# Antibody Fv design against the methylmalonyl-CoA carboxyltransferase 1.3S subunit

Target, from Bacteroidota: MNGQTRSVEVADKKAGVKKIAHTKATADTHIGTPLQGMLSKVFVKPGDQVKKNTPLFTIEAMKMETTITAPKDFKIEKVVLAEGNLVEADDLVLETN

Starting Fv, with heavy (HC) and light (LC) chains each numbered sequentially: VH: QVQLVQSGAEVKKPGSSVKVSCKASGGNFSRHSYSWVRQAPGQGLEWMGWIYPIYEVVNYAQKFQGRVIITADESSNTAYMELNSLKSEDTAVYYCAKMLTPLDLDDPNEDVRALDIWGQGTMVTVSS VL: DIVLTQTPLSLPVSLGDQASISCRSSQSLLYNNGNTYLHWYLQKPGQSPKLLIYKVSNRFSGVPDRFSGSGSGTDFTLKISRVEAEDLGVYFCSQNYTNITITFGAGTKLELK

Folding the sequences together gives this model.
């Protein structure tokens, strides 16, 4: 169960008062994040063919890291958010075929 | 719309385990987060944990760490909550509930984080 | 864990009364995106809870305008301008500040005198 993780608390953010809203994951070809935090690593690039359970990216909050893995086989079409972005639940991170 | 139908009432002995099911219909099961919330007779609501099936991520309330296991079966659109080492104080109605996600909203950029659909509840009675 | 303290725990009313229920959070619920993730649920006798107010002041679909929510930071209020029989039950505030853990207040029972 590569997506299994420990409970995390929301980390205090940088000093920003308002954040730019990110596009949310709403389509079957979207991979979003289940958690809020920092998008700390992205392991894939456009054009990559990935199999189910391949690590895609990590979300870091409160010194805890959650790895999001592929729920099925697909091709990565676009990396929508880069490493270092603060994310909220359901923010769109990857587009796939 | 999504409906959540839970398994039937159970009577258990202290020290045993119970596994309650929550079958979702009419929606995108895997792309919603599902919480388990219990209510002892005459008492308030107590959140136990949630699962987000497509990402296979689960979080538990600290009180239930080590005793509760929340799982999901995408093939049957069913979430499960298993509570181990039952005690009389675990006698309660157990609810599953779905969180609003962008799939449910007219403005998909709105972030709500509220539980909009609740199952009918499952009474679990723990007695000798 | 974020603790929510509701007052009163029991609120006897007559039909037509204005009712006011307080929820206080042990920490600010204002998230860095400008949202405040404080919600209100109503549980009528014999029923599952239902979402009433989300993010402090937004009425969920089908909720009458006699219900209003207000507050900020740590202090929140639910008001009912004219209590009707269908409003009786237990009101819970709830927070989902982190989108990781959820907590509820202890509940306020709105009941006839």
């Amino acid at each position: 169960m590569n997506g299994q993780t420990r409970s995390v608390e929301v980390a205090d953010k940088k000093a920003g008062v308002k954040k730019i809203a990110h596009t949310k994951a709403t389509a079957d070809t979207h991979i979003g994040t289940p958690l809020q935090g920092m998008l700390s690593k992205v392991f894939v690039k456009p054009g990559d063919q990935v199999k189910k359970n391949t690590p895609l990216f990590t979300i870091e909050a409160m010194k805890m890291e959650t790895t999001i893995t592929a729920p099925k086989d697909f091709k990565i079409e676009k990396v929508v958010l880069a490493e270092g972005n603060l994310v909220e639940a359901d923010d769109l991170v990857l587009e796939t075929n | 719309q999504v409906q959540l139908v839970q398994s039937g009432a159970e009577v258990k002995k202290p020290g045993s385990s119970v596994k309650v099911s929550c079958k979702a219909s009419g929606g995108n099961f895997s792309r919603h987060s599902y919480s388990w919330v219990r209510q002892a007779p005459g008492q308030g609501l107590e959140w136990m944990g949630w699962i987000y099936p497509i990402y296979e991520v689960v979080n538990y309330a600290q009180k239930f760490q080590g005793r509760v296991i929340i799982t999901a079966d995408e093939s049957s659109n069913t979430a499960y909550m298993e509570l181990n080492s039952l005690k009389s104080e675990d006698t309660a109605v157990y609810y599953c509930a779905k969180m609003l996600t962008p799939l449910d909203l007219d403005d998909p950029n709105e972030d709500v984080r509220a539980l909009d659909i609740w199952g009918q509840g499952t009474m679990v009675t723990v007695s000798s | 864990d974020i603790v929510l303290t509701q007052t009163p725990l029991s609120l006897p009313v007559s039909l037509g009364d204005q009712a006011s229920i307080s929820c206080r959070s042990s920490q600010s619920l204002l998230y860095n995106n400008g949202n405040t993730y404080l919600h209100w649920y109503l549980q009528k006798p014999g029923q599952s809870p239902k979402l009433l107010i989300y993010k402090v002041s937004n009425r969920f679909s089908g909720v009458p305008d006699r219900f209003s929510g207000s507050g900020s930071g740590t202090d929140f209020t639910l008001k009912i301008s004219r209590v009707e029989a269908e409003d009786l039950g237990v009101y819970f505030c709830s927070q989902n500040y982190t989108n990781i853990t959820i907590t509820f207040g202890a509940g306020t029972k709105l009941e006839l005198k």

All structures and binding outcomes here are computed predictions, and none has been measured.

## LC CDR3 and target Gln36

The first candidate, LC T98N + N99T, is superior to the starting design by the score and becomes the template, the best design so far, on which further edits are made. LC position 98 keeps its backbone hydrogen bond to target Gln36, an interaction open to either residue. LC Asn99 only grazes target Leu35, Gln36 and Ala89, whereas the branched Thr99 packs against Gln36. That closer fit may explain the gain, although neither edit is tested alone.

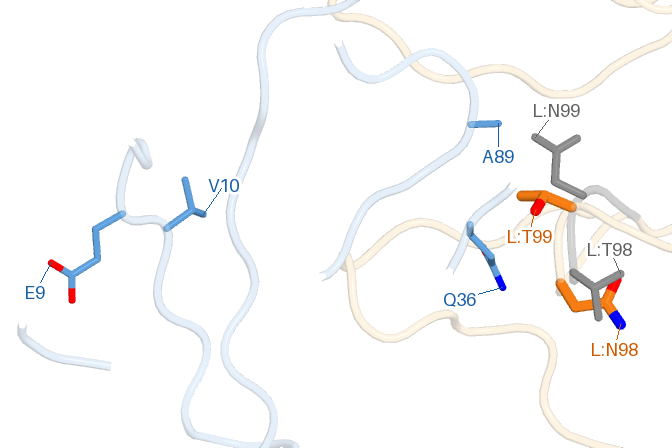
LC T98N + N99T near target Gln36 and Ala89, with old side chains in gray, new ones in orange and target residues in blue. These views use one predicted model apiece and draw its polar contacts as dashes; only those that persist from model to model count as bonds in the text.

## HC CDR2 and the surface around target Pro34

HC Y55Q is far inferior by the score. HC Tyr55 hydrogen-bonds to the backbone of target Gly32 and packs against Gly32, Pro34 and Ile68. With glutamine, the complex cannot be modelled reliably. Glutamine can form hydrogen bonds, but it probably cannot cover this nonpolar patch as a flat ring does.

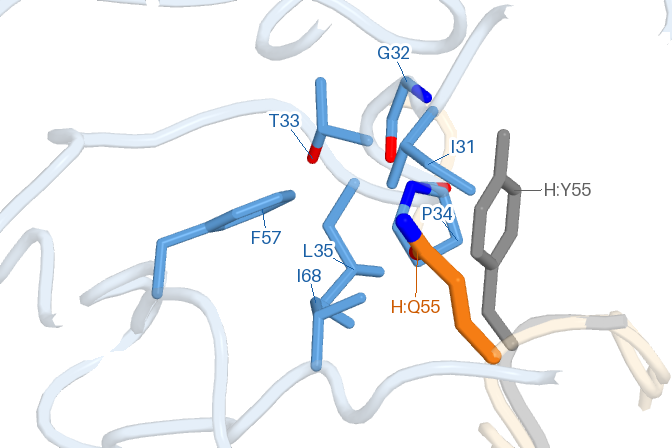
HC Y55Q laid onto the template's pose, near target Gly32, Pro34 and Ile68.

HC Y52I + P108V also scores as far inferior, with no dependable binding mode. In the template, HC Tyr52 rests on target Pro34 and Asp90 and hydrogen-bonds to Asp90, while HC Pro108 only brushes target Lys24 and Thr26. Losing the tyrosine's ring and hydroxyl is the likelier cause, but replacing a proline could also loosen HC CDR3.

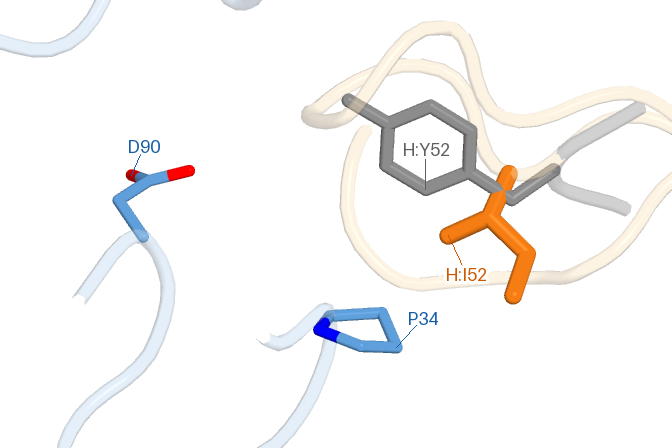
HC Y52I with target Pro34 and Asp90.

HC I54L is superior by the score and enters the template. Both side chains pack against target Pro71, so the contacts do not explain the gain. Leucine branches farther from the backbone and may sit more comfortably against the proline ring.

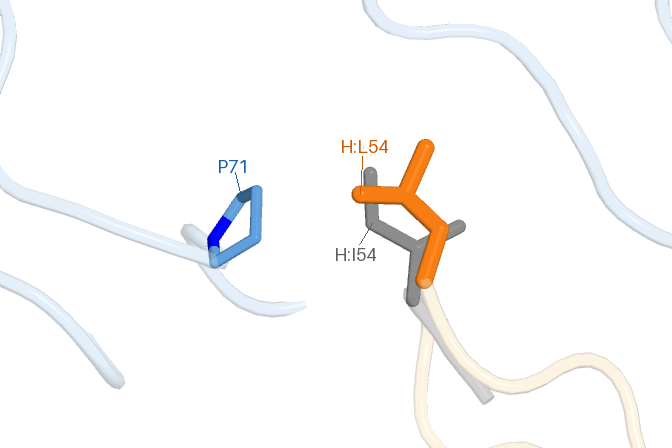
HC I54L beside target Pro71.

For HC Y55F + P102K, the score is far inferior. HC Phe55 keeps the tyrosine's packing partners and adds target Ile31 and Pro71, but it has no hydroxyl to bond with the Gly32 backbone. HC Pro102 packs on target Lys24 and Asp90, whereas Lys102 lies against Lys24 and Thr26, putting two positive residues together. HC Tyr52 also stops packing on Asp90. Either edit could be costly, and this candidate cannot separate them.

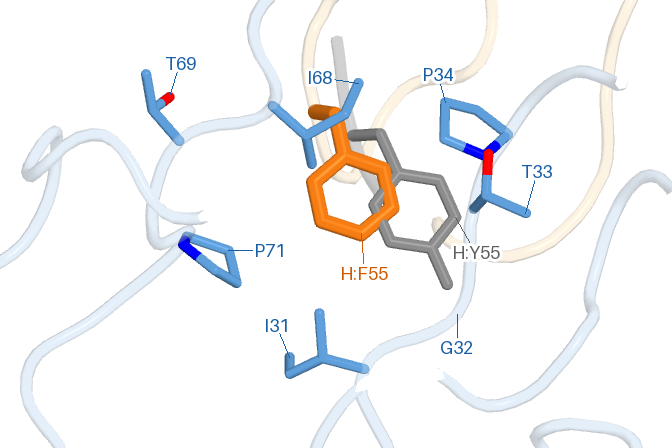
HC Y55F with target Ile31, Gly32, Pro34, Ile68 and Pro71.

## The LC loops near target Gln36 and Glu88

LC N33G is about level with the template by the score and is not kept. LC Asn33 packs against target Glu88 and hydrogen-bonds to it, while glycine makes only a glancing contact with target Lys19. The bond to Glu88 seems to add little, perhaps because water serves these polar groups equally well.

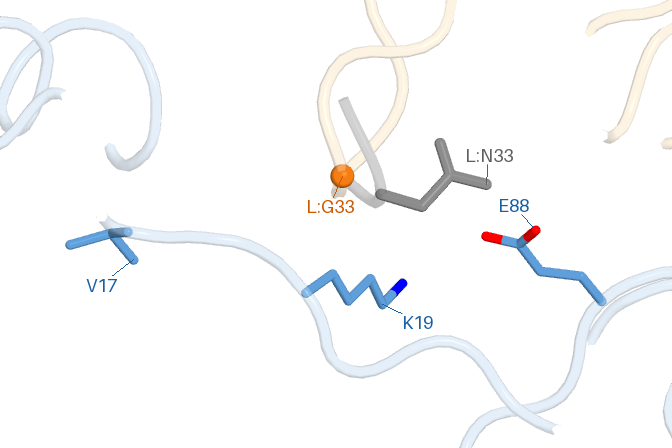
LC N33G near target Lys19 and Glu88.

LC N96D proves superior by the score and is carried forward. Neither residue makes a steady contact with the target, so the change shows up elsewhere. HC Arg113 gives up its packing on target Ala89 and its salt bridge to Asp90, and recovers the hydrogen bond to Gln36 that it has in the starting design. The new negative charge may help orient the arginine, though that is an inference.

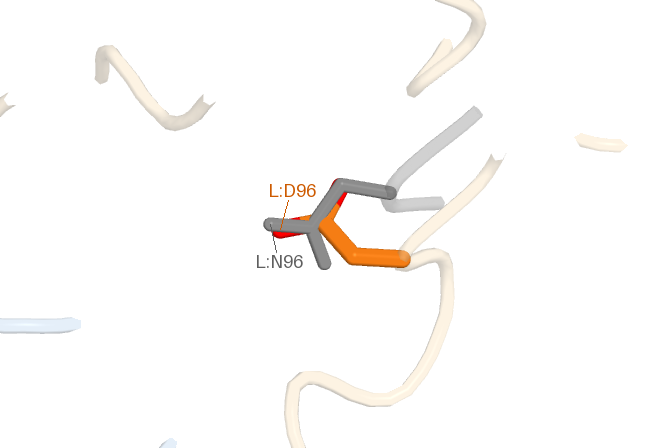
LC N96D, with no target residue close enough to be drawn.

LC Y31F is inferior by the score, so tyrosine stays. Both rings pack against target Gln36, and the contacts offer no clear reason for the drop. LC Tyr31 does hydrogen-bond to Gln36 in the starting design, which suggests that its hydroxyl suits these polar surroundings even without a steady bond.

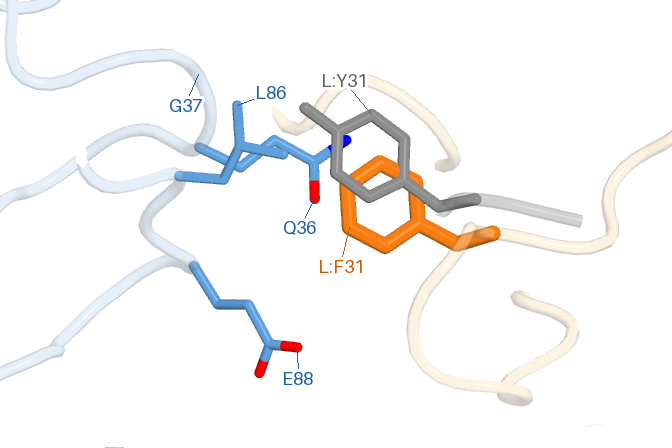
LC Y31F near target Gln36, Gly37 and Glu88.

## HC contacts with the target backbone

HC Y55Q, now tried on the template carrying HC Leu54 and LC Asp96, is again far inferior by the score. It removes the same ring from target Pro34 and Ile68 and the same hydroxyl from Gly32, and again no reliable pose emerges. The intervening gains do not make up for the tyrosine.

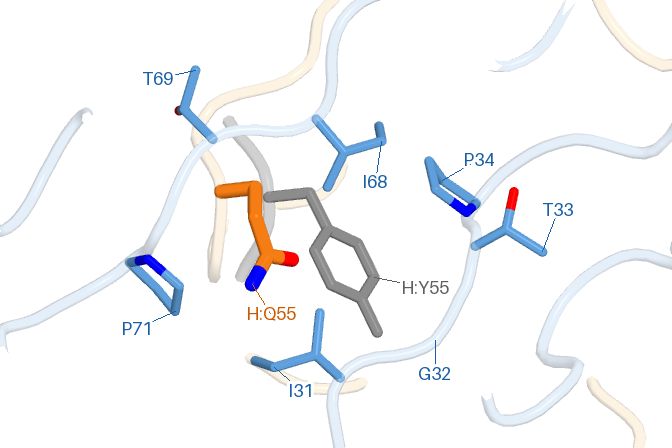
HC Y55Q laid onto the current template's pose, near target Gly32, Pro34 and Ile68.

By the score, HC R31I + L54F is far inferior, and its placement on the target is uncertain. HC Arg31 hydrogen-bonds to the backbone of target Ala27 and His30, which an isoleucine side chain cannot do. Phenylalanine may also be too bulky where HC Leu54 meets target Pro71. Either loss of fit could account for the result.

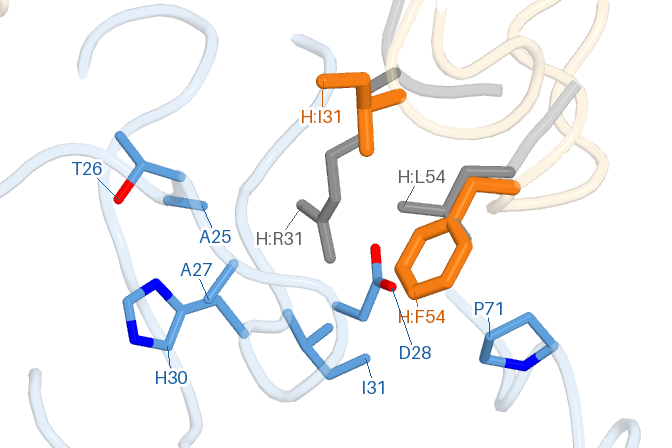
HC R31I + L54F with target Ala27, His30 and Pro71.

## HC CDR3 near target Gln36 and Glu88

HC R113L is far inferior by the score. HC Arg113 hydrogen-bonds to target Gln36, and with the shorter, uncharged leucine no convincing complex is predicted. This single edit shows that the position matters, probably through the arginine's reach and polar tip, and perhaps also through an interplay with LC Asp96.

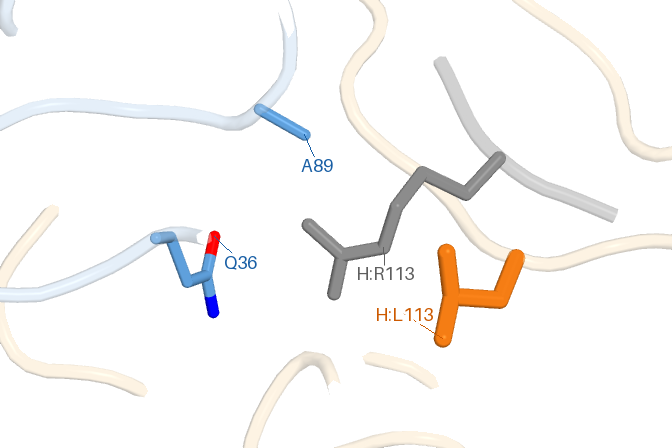
HC R113L laid onto the template's pose, near target Gln36 and Ala89.

Pairing HC D111A + LC N98H gives a far inferior score. HC Asp111 lies close to the like charge of target Glu88, and alanine removes that apparent repulsion while still packing there. LC His98 packs on target Met62, as Asn98 does. Elsewhere, LC Tyr31 gains a hydrogen bond to the target Gly37 backbone, and LC Asn35 and Tyr37 gain bonds to Glu88, but HC Arg113 loses its bond to Gln36. The new bonds may not compensate for that loss, and which edit is responsible is unresolved.

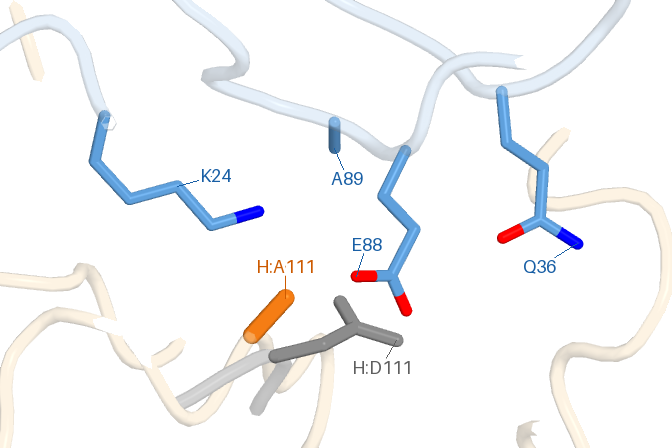
HC D111A near target Lys24, Gln36, Glu88 and Ala89.

## HC CDR2 and the other loops

HC Y52L + L54M is far inferior by the score and yields no trustworthy pose. Leucine cannot reproduce the hydrogen bond from HC Tyr52 to target Asp90, or its flat contact with Pro34. Methionine is a more flexible partner for target Pro71 than HC Leu54. Both aliphatic replacements of Tyr52 fare badly, which points to the tyrosine, though each comes with a second edit.

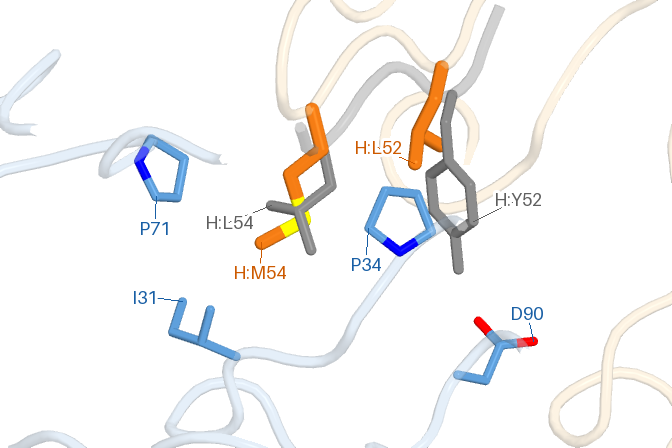
HC Y52L + L54M with target Pro34, Pro71 and Asp90.

The score for HC V57T + LC Y31M is far inferior. HC Thr57 still packs on target Pro34, but brings a hydroxyl to a nonpolar contact. LC Met31 scarcely reaches target Gln36, where the tyrosine packs. HC Tyr55 gains contact with target Ile31, while HC Trp50 loses Leu35 and HC Pro102 loses Asp90. The Fv appears to sit differently, and either edit may be the cause.

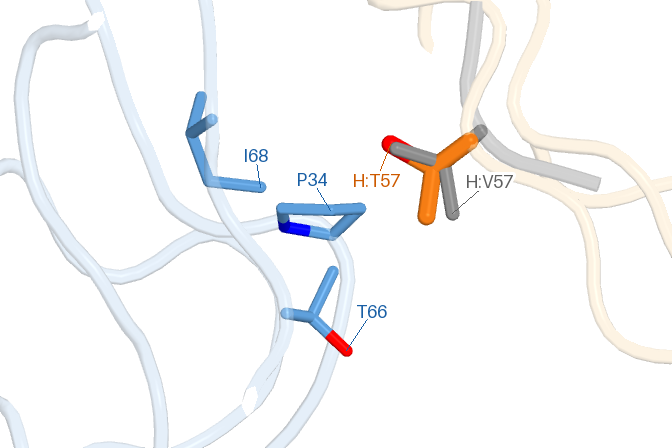
HC V57T near target Pro34, Thr66 and Ile68.

HC R31G + V57N is likewise far inferior by the score, with no settled binding mode. Glycine removes the side chain that bonds to the backbone of target Ala27 and His30, and asparagine puts a polar amide where HC Val57 packs on target Pro34. Both positions have now featured in two poor pairs, which is suggestive but isolates neither.

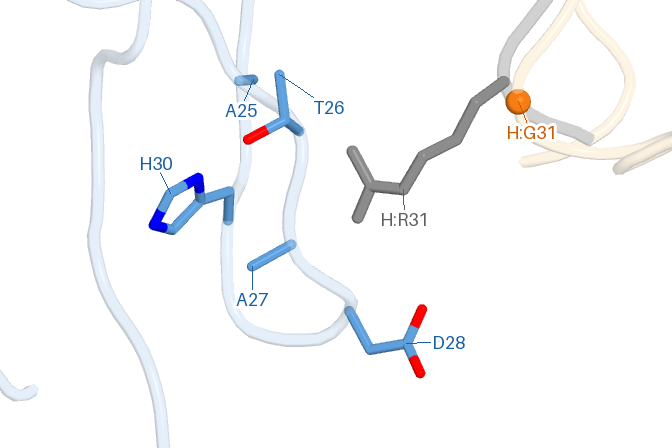
HC R31G laid onto the template's pose, near target Ala27, Asp28 and His30.

HC Y55F on its own is far inferior by the score. The ring still packs on target Pro34 and Ile68 and adds Ile31 and Pro71, but loses both its packing and its hydrogen bond at Gly32. HC Arg31 also loses its bond to target Ala27, HC Tyr52 its bond to Asp90, and HC Val57 its contact with Pro34. The hydroxyl appears to hold the ring in a position that lets nearby residues engage. Its removal could by itself explain the earlier result for Y55F + P102K.

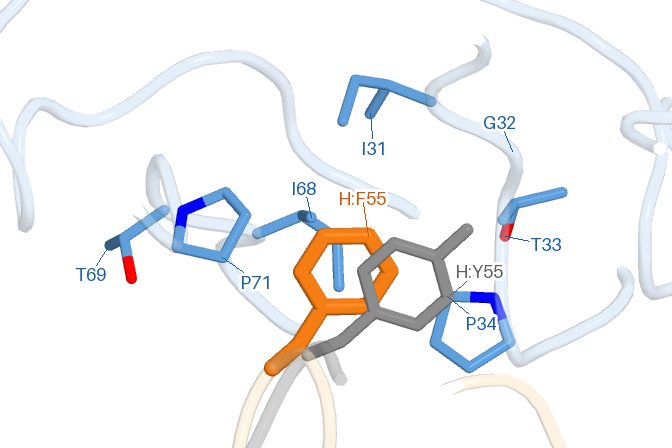
HC Y55F with target Ile31, Gly32, Pro34, Ile68 and Pro71.

## HC CDR3 beside target Asp90

HC T101S is superior by the score and joins the template. Threonine and serine both make only marginal contact with target Asp90, so the contacts leave the gain unexplained. Dropping a methyl group while keeping the hydroxyl may let the loop settle more easily.

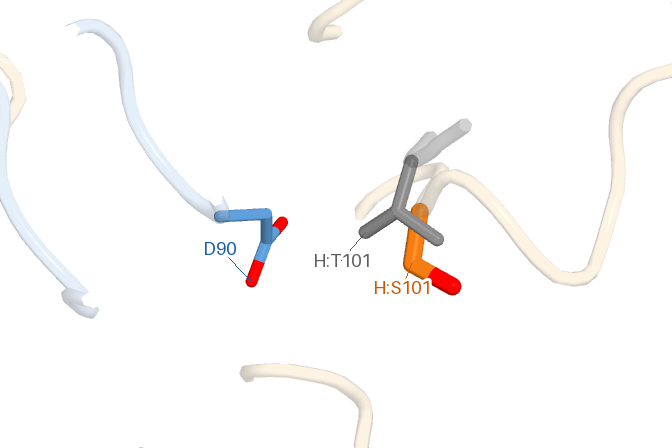
HC T101S beside target Asp90.

## The whole interface

The best design carries HC I54L + T101S and LC N96D + T98N + N99T. It is far superior to the starting design by the score, and its interface is predicted with confidence.

Its sequence: VH: QVQLVQSGAEVKKPGSSVKVSCKASGGNFSRHSYSWVRQAPGQGLEWMGWIYPLYEVVNYAQKFQGRVIITADESSNTAYMELNSLKSEDTAVYYCAKMLSPLDLDDPNEDVRALDIWGQGTMVTVSS VL: DIVLTQTPLSLPVSLGDQASISCRSSQSLLYNNGNTYLHWYLQKPGQSPKLLIYKVSNRFSGVPDRFSGSGSGTDFTLKISRVEAEDLGVYFCSQDYNTITITFGAGTKLELK

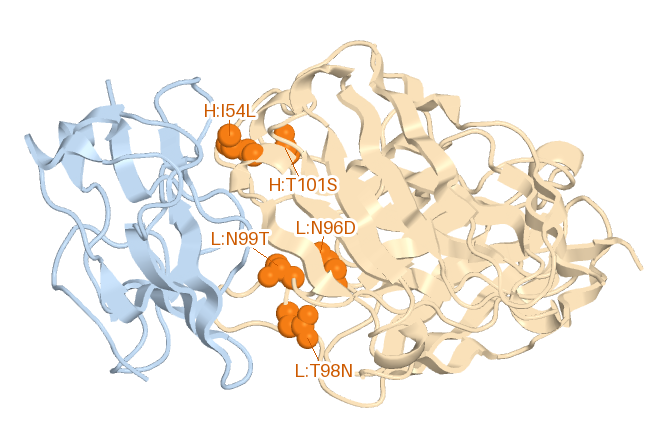
The final complex, with the target in pale blue, the Fv in pale orange and the side chains that differ from the start as orange spheres.

## What the target wants from a binder

The predictions favor a binder that covers the nonpolar surface around target Pro34 while hydrogen-bonding to the groups beside it. The clearest requirement is tyrosine at HC 55, with its ring on Pro34 and Ile68 and its hydroxyl on the Gly32 backbone. Leucine is preferred to isoleucine at HC 54, against target Pro71. Evidence from paired edits also supports keeping HC Tyr52 for target Pro34 and Asp90, nonpolar HC Val57 for Pro34, and HC Arg31 for the backbone of Ala27 and His30.

Target Gln36 is the other focus. The models favor arginine at HC 113 to bond with it and tyrosine at LC 31 to pack against it. They also favor the LC Asn98 and Thr99 pair, which in the final design reaches target Met62, Leu35 and Gln36. Behind these contacts, LC Asp96 and the small HC Ser101 help, probably indirectly, while the bond from LC Asn33 to target Glu88 appears dispensable.

Avoid stripping the hydroxyl from HC Tyr55 or LC Tyr31, or putting a nonpolar residue in place of HC Arg113. Be wary of trading an established hydrogen bond to target Gly32 or Gln36 for extra contacts elsewhere, since the predicted gains here come from conservative edits around those anchors.